Recognition of a Roadblock/LAMTOR2 Domain by a Nanobody

A surface that mixes hydrocarbon, charge and exposed backbone poses a double problem: a binder must cover the nonpolar groups without stranding the polar ones. Such a site occurs on a Roadblock/LAMTOR2 domain-containing protein from a Planctomycetota bacterium, approached here by a nanobody. All structures and binding outcomes are computer predictions, not measurements.

Target sequence: MDEILVQLNRVRGVGGSLLCSADGLPIATALREGADESRLAAAVASLVESASRMASMLQLGSVASTAATSDTGSILLLAAGNAYLVIVADPAANLALLQLEAKPFVERIAQRLSL

Starting nanobody: QVQLVETGGGLVQAGGSLRLSCAASGRTSSIAKVAWFRQAPGTEREFVALIIGGTFILYADSVKGRFVISRDNDKNMAYLQMNSLKSEDTAIYYCGASRKASLDLEDLEKDMDYWGQGTQVTVSS

Structure prediction before any mutation:
Amino acid sequence: MDEILVQLNRVRGVGGSLLCSADGLPIATALREGADESRLAAAVASLVESASRMASMLQLGSVASTAATSDTGSILLLAAGNAYLVIVADPAANLALLQLEAKPFVERIAQRLSL
Amino acid sequence: QVQLVETGGGLVQAGGSLRLSCAASGRTSSIAKVAWFRQAPGTEREFVALIIGGTFILYADSVKGRFVISRDNDKNMAYLQMNSLKSEDTAIYYCGASRKASLDLEDLEKDMDYWGQGTQVTVSS
């Protein structure tokens, strides 16, 4: 599982990646040294909860993706089976391109999790 | 240190149901992952089901739709509800637990840090 994340990290603009449960537990990790994976996973759980509540209130169905963008970087979050793929993006990264390039990785993860 | 004890095994007729329990004691707040495995005589121990946290669940194909894993963290309990039991389900059932949520799909058994002693399930025709 971690091997897929290591390969994803080779995509331009990716500064690290994490696969986590909806309630914020890290299932697989490929973060850069010094990263706090538990803090990132917990922050992601909060974002998933909020995005899911919004989707439910607006009758949008299940959340496929969400992002948080700042001047110092971005987090891109993609549903992958019953887990979430978290991409830590560099400040100059093009998130639309990253989401497109991440799609085969999301599909590989989802297939592995279907056993 | 964590200790796991399985209960709820027994003899049941094919088509029946049983609920297994796995009670955890000790430093249980560190448990991220709980799983059930089973072993029939003369076979390797095989994966049955796992739960990570409260939301991420996997089942072996042989039990999908018949077995339900669940967890009650307040009581430090994990459960395996086994429905529509078949003679092939006869085995010793073990619960395992780990402090890590990380998942090695190639060797789920080696992921477990703690093991119970097992409970016998026998399904008669």
């Amino acid at each position: 599982m971690d091997e897929i994340l290591v390969q994803l990290n080779r995509v331009r603009g990716v500064g690290g990646s994490l696969l986590c449960s909806a309630d914020g537990l890290p299932i697989a990790t490929a973060l850069r040294e010094g990263a706090d994976e538990s803090r990132l996973a917990a922050a992601v759980a909060s974002l998933v909860e909020s995005a899911s509540r919004m989707a439910s209130m607006l009758q949008l169905g299940s959340v496929a993706s969400t992002a948080a963008t700042s001047d110092t970087g971005s987090i891109l979050l993609l549903a992958a089976g019953n887990a979430y793929l978290v991409i830590v993006a560099d400040p100059a990264a093009n998130l639309a391109l990253l989401q497109l390039e991440a799609k085969p990785f999301v599909e590989r993860i989802a297939q592995r999790l279907s056993l | 240190q964590v200790q796991l004890v399985e209960t709820g095994g027994g003899l049941v007729q094919a088509g029946g149901s049983l609920r297994l329990s796995c009670a955890a004691s000790g430093r249980t707040s560190s448990i991220a992952k709980v799983a059930w495995f089973r072993q029939a005589p003369g076979t390797e121990r095989e994966f049955v089901a796992l739960i990570i946290g409260g939301t991420f669940i996997l089942y072996a194909d042989s039990v999908k739709g018949r077995f339900v894993i669940s967890r009650d963290n307040d009581k430090n309990m994990a459960y395996l509800q086994m429905n529509s039991l078949k003679s092939e389900d006869t085995a010793i059932y073990y619960c395992g637990a780990s402090r890590k949520a990380s998942l090695d799909l190639e060797d789920l058994e080696k992921d477990m840090d703690y093991w119970g002693q097992g409970t016998q399930v026998t399904v008669s025709s």

Numbering is sequential along each chain and follows no antibody scheme. Initially, the binder's CDR2 loop meets target Asp23, Leu25, Ile27, Asn82, Ala83, Leu113 and Leu115, while CDR3 pairs with the backbone of target Pro26 and Ile27. Each candidate mutates the binder and is compared with the baseline, the best design so far.

With T55R+F56M, the predicted hold on the target loosens sharply. In CDR2, Thr55 normally hydrogen-bonds to target Asp23, and Phe56 rests against target Ile27, Asn82, Ala83 and Leu113. Arginine offers a complementary charge and methionine remains nonpolar, yet no reliable pose emerges. Either the longer side chain or the missing ring could be responsible.

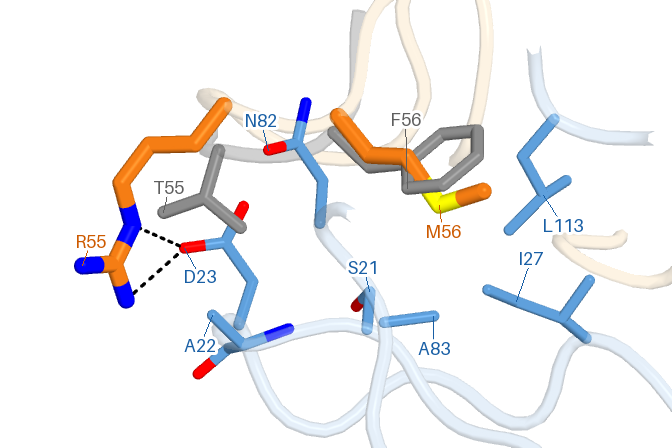
T55R+F56M near target Asp23, Ile27, Asn82 and Leu113, with old side chains gray, new ones orange and target residues blue. The close-ups each come from a single predicted structure, whose polar contacts are dashed; a bond that most other predictions lack is treated as absent in the text.

Introducing A32I+T55K greatly lowers the predicted affinity. Ala32 in CDR1 only grazes target Leu25, and the binding mode becomes uncertain once it is enlarged and Thr55 replaced. Again, a positive charge offered to target Asp23 brings no evident reward.

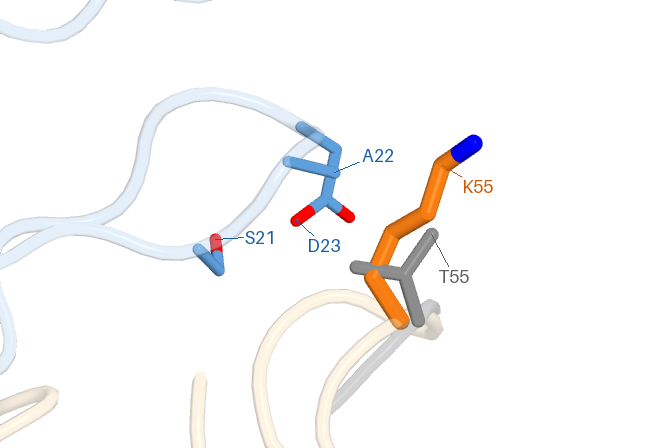
T55K, overlaid on the earlier pose, beside target Ser21, Ala22 and Asp23.

G54A+S102K increases the computed affinity and becomes the baseline. Binder position 54 still hydrogen-bonds through its backbone to target Asp23, and position 102 in CDR3 still pairs with the backbone of target Pro26. These unchanged contacts do not explain the gain, although alanine may stiffen CDR2.

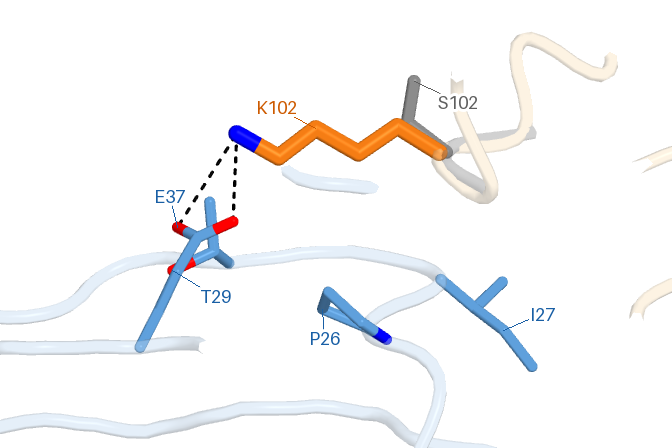
S102K near target Pro26, Ile27, Thr29 and Glu37.

For predicted binding, T55S+F56W is strongly detrimental, leaving no dependable pose. Serine keeps the hydroxyl with which Thr55 engages target Asp23, and tryptophan keeps an aromatic face. The site may therefore be sensitive to shape, whether to the lost methyl or the larger ring.

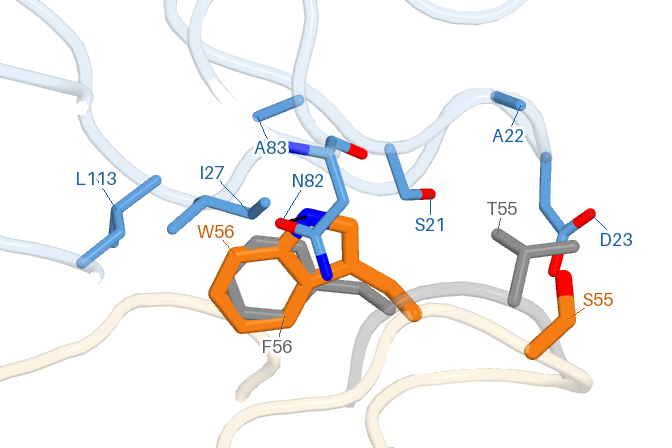
T55S+F56W near target Asp23, Ile27, Asn82, Ala83 and Leu113.

Following G53E+F56T, the modelled complex is much less stable, and its geometry is uncertain. Gly53 in CDR2 just brushes target Asp23 and Leu25, so glutamate could bring like charges together. Threonine is also probably too small to cover the patch beneath Phe56.

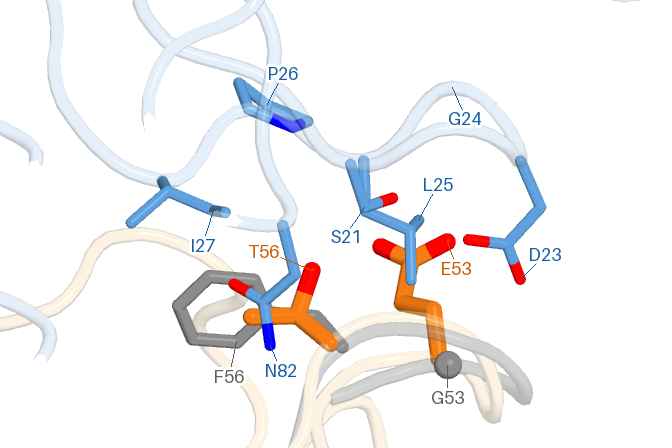
G53E+F56T, overlaid on the earlier pose, near target Asp23, Leu25, Ile27 and Asn82.

Modelling suggests that, upon G53T+K102R, the binder loses much of its affinity and has no settled placement. Arginine preserves the charge of Lys102, whose contact with target Pro26 uses only backbone. Suspicion falls more naturally on the branched residue replacing Gly53, though the pair cannot be separated.

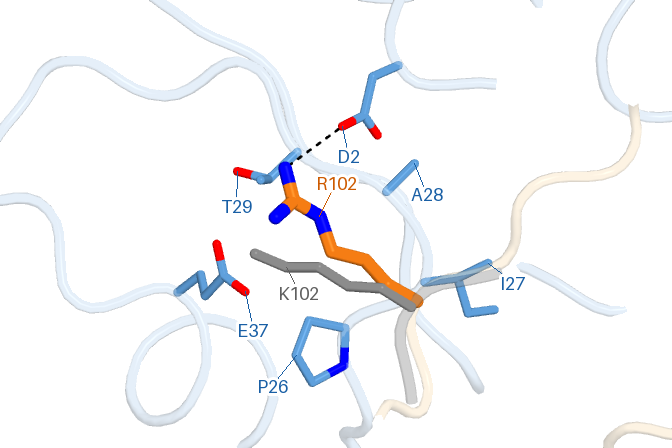
K102R near target Pro26, Ile27, Ala28 and Glu37.

With I52H+Y59F, both in CDR2, the computed hold weakens greatly. His52 still touches target Leu25, and Phe59, like the tyrosine, scarcely reaches target Leu115. Binder Thr55 gains a backbone hydrogen bond to target Asp23, but CDR3 suffers: Ala101 leaves target Leu25, Leu103 loses its backbone bond to Ile27, and Leu105 leaves Met1. A polar ring at position 52 may unsettle the neighboring loop.

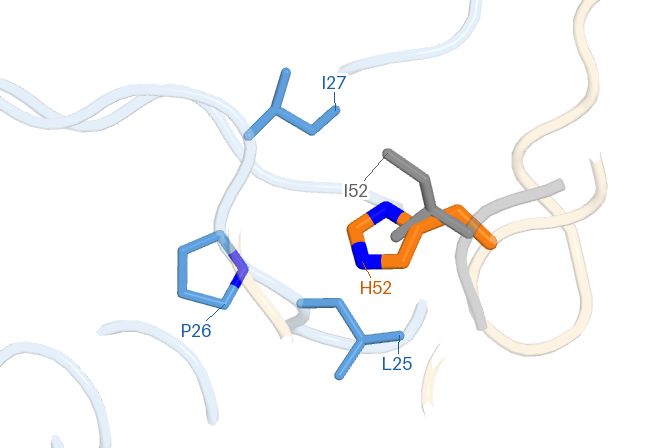
I52H beside target Leu25, Pro26 and Ile27.

Introducing L58F+L105E lowers the predicted affinity. Phe58 in CDR2 retains the leucine's contacts with target Leu113 and Leu115. Glu105 exchanges packing on target Met1 and Arg112 for a hydrogen bond to the Met1 backbone and a salt bridge to Arg112, but lies near the like charge of target Glu3. Binder Phe47 also loses target Leu115, and binder Leu103 stops packing on Ile27. The new polar bonds apparently do not repay these costs.

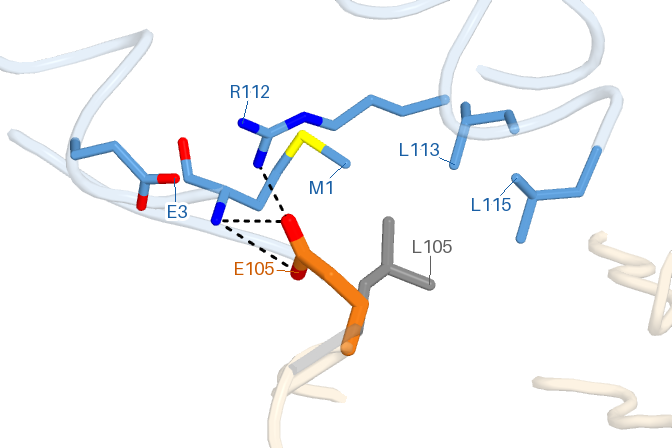
L105E among target Met1, Glu3, Arg112 and Leu113.

A101S+K102H increases the modelled affinity and is carried forward. Ala101 lies against target Leu25 and Pro26; serine keeps the Leu25 contact and adds a hydrogen bond to the Pro26 backbone. His102 preserves the existing backbone pairing. The added bond is a plausible source of the gain, though histidine may contribute.

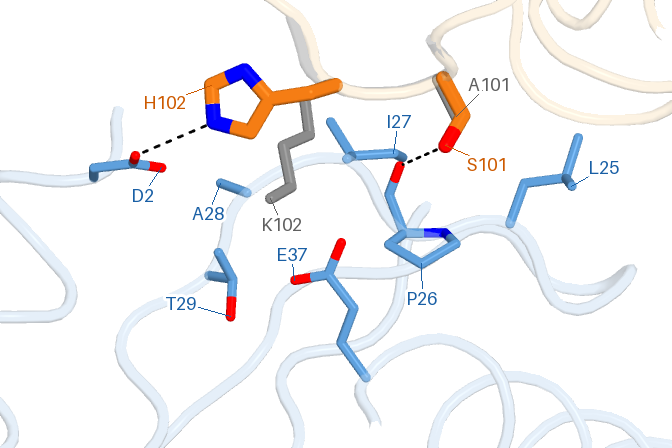
A101S+K102H near target Leu25, Pro26, Ile27 and Glu37.

For computed binding, G53N+L105W is severely detrimental, and no credible pose results. Tryptophan may crowd target Met1 and Arg112, where Leu105 sits. Asparagine, like glutamate and threonine before it, also puts a side chain where Gly53 may leave no room.

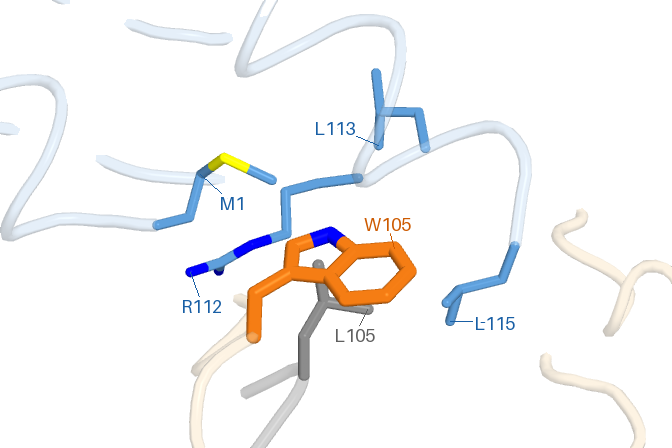
L105W near target Met1, Arg112, Leu113 and Leu115.

Following I57L+L105V, the predicted complex is about equally stable, and the baseline stays. Position 57 in CDR2 bonds to target Asn82 through its backbone, which leucine supplies as well as isoleucine. The shorter Val105 keeps target Met1 but loses Arg112, suggesting that this packing contact is dispensable.

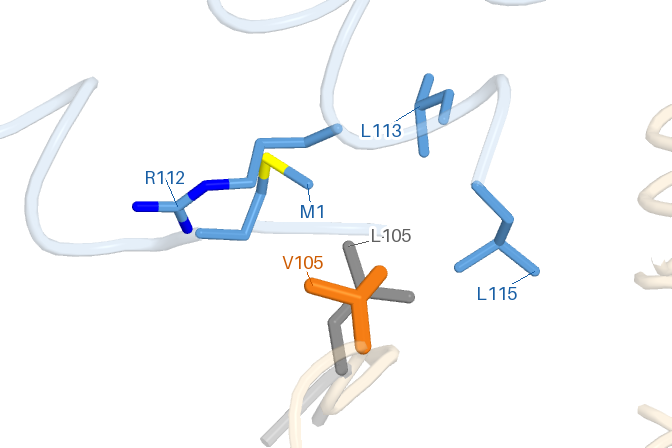
L105V near target Met1, Arg112 and Leu113.

Modelling suggests that, upon I52L+L103F, the binder gains affinity, making this candidate the baseline. Leu52 reaches target Ile27 as well as Leu25. Phe103 keeps the backbone bond and packing with target Ile27 and extends to Leu113. Binder Phe56, Ser101 and His102 gain packing on target Ser21, Pro26 and Ala28, respectively. Meanwhile, binder Thr55 stops packing on target Asp23, Leu58 leaves Leu115, and framework Lys64 loses its bond to the Ser114 backbone. Fuller coverage of the nonpolar center seems to outweigh losses at the rim.

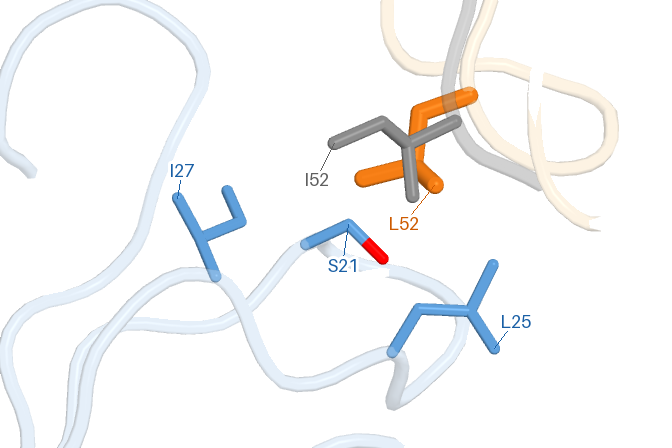
I52L beside target Ser21, Leu25 and Ile27.

With L58M+D104Y, the predicted hold loosens markedly. Met58 adds target Leu115 to the leucine's Leu113 contact. In this baseline, however, Asp104 of CDR3 bonds to the target's Met1 backbone and forms a salt bridge with Arg112, despite nearby Glu3, whereas tyrosine makes no lasting contact. Binder Phe56, Phe103 and Leu105 also lose target Ser21, Leu113 and Leu115, respectively. Removing a polar anchor is the likelier cause.

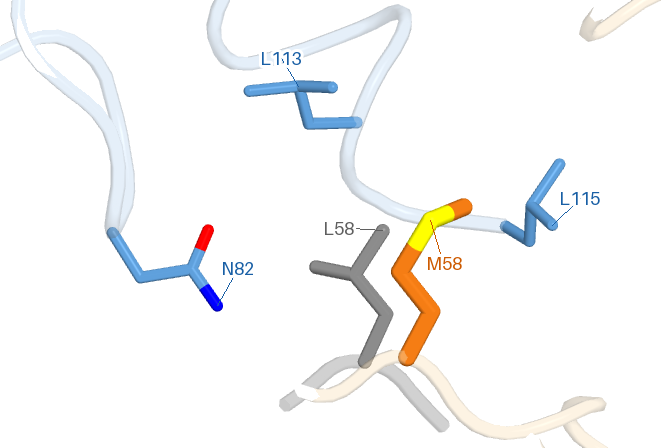
L58M near target Asn82, Leu113 and Leu115.

Introducing F56I+S101M steeply lowers the computed affinity, leaving the pose unresolved. Isoleucine is hydrophobic but lacks the flat ring that spans target Ser21, Ile27, Asn82, Ala83 and Leu113. Methionine adds bulk and lacks the hydroxyl that Ser101 offers target Pro26.

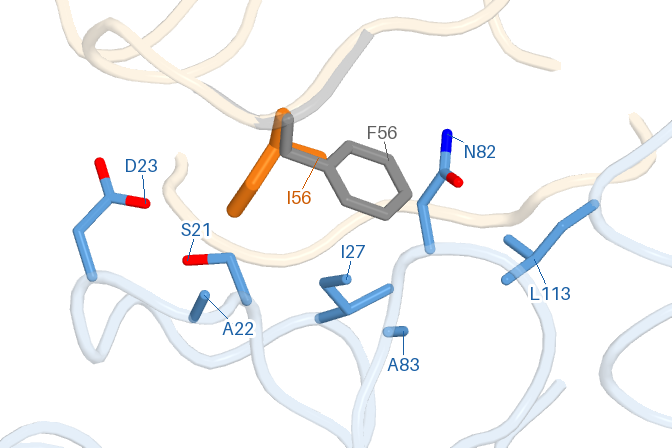
F56I, overlaid on the earlier pose, near target Ser21, Ile27, Asn82 and Leu113.

F56N+S101N greatly decreases the predicted affinity, again without a trustworthy pose. Asn56 would present an amide to a largely nonpolar patch. Asn101 can form hydrogen bonds, but may be too large for serine's place against target Leu25 and Pro26.

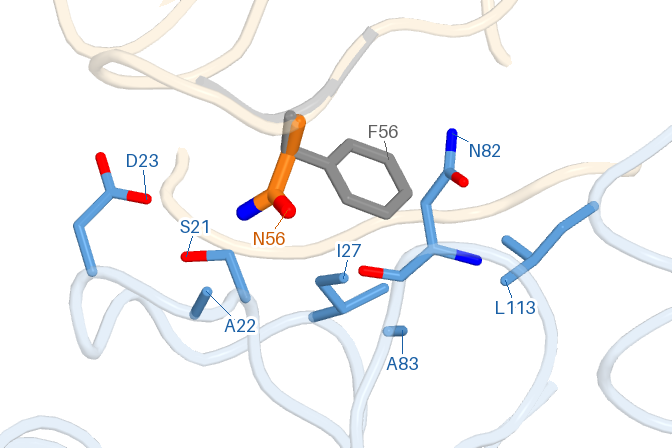
F56N, overlaid on the earlier pose, near target Ile27, Asn82, Ala83 and Leu113.

For modelled binding, F56E+D104V is highly detrimental, and no convincing complex forms. Glutamate would bury a charge where Phe56 meets target Ile27 and Leu113, while valine cannot replace the salt bridge from Asp104 to target Arg112. Either could account for the loss.

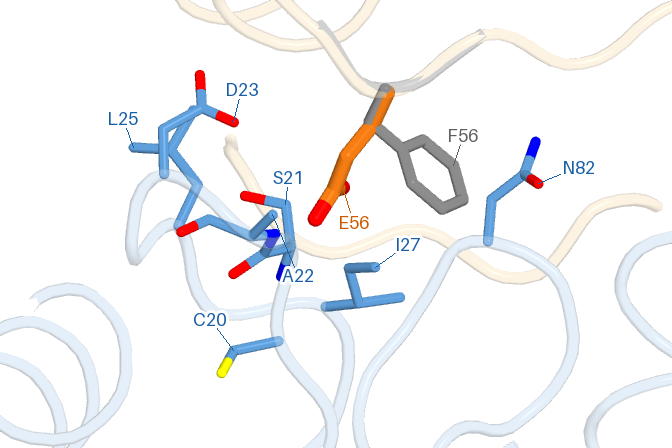
F56E, overlaid on the earlier pose, near target Ser21, Asp23, Ile27 and Asn82.

The best design overall carries I52L+G54A+A101S+S102H+L103F. It is predicted to bind far better than the starting nanobody, with a confidently modelled interface in which binder His102 also hydrogen-bonds to target Glu37.

Final nanobody: QVQLVETGGGLVQAGGSLRLSCAASGRTSSIAKVAWFRQAPGTEREFVALILGATFILYADSVKGRFVISRDNDKNMAYLQMNSLKSEDTAIYYCGASRKSHFDLEDLEKDMDYWGQGTQVTVSS

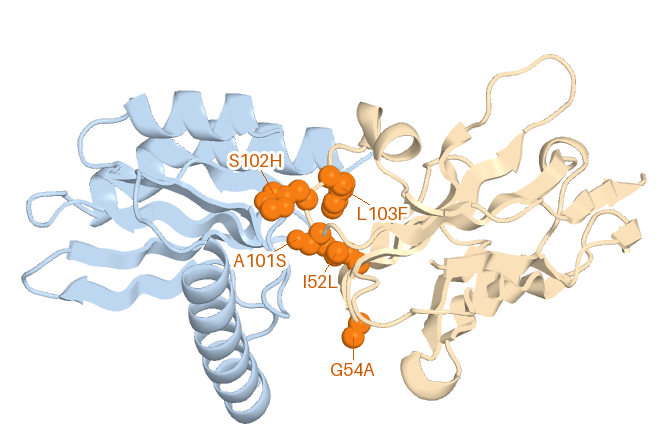
The whole final complex, with the target pale blue, the binder pale orange and side chains that differ from the start as orange spheres.

The predictions favor a binder that covers target Leu25, Ile27 and Leu113 with well-fitted nonpolar groups: leucine at position 52 and phenylalanine at 56 and 103, flanked by Leu58. Around these, they favor backbone hydrogen bonds from binder positions 54, 57, 102 and 103 to target Asp23, Asn82, Pro26 and Ile27, respectively. A small hydroxyl side chain suits position 101, histidine suits 102, and aspartate at 104 complements target Arg112. Position 105 appears to accept leucine or valine.

The predictions argue against replacing binder Gly53, Thr55, Phe56 or Asp104, enlarging Ser101, or placing histidine at 52, and a new salt bridge is no assurance of gain. Because every candidate pairs its mutations, these individual preferences remain inferences.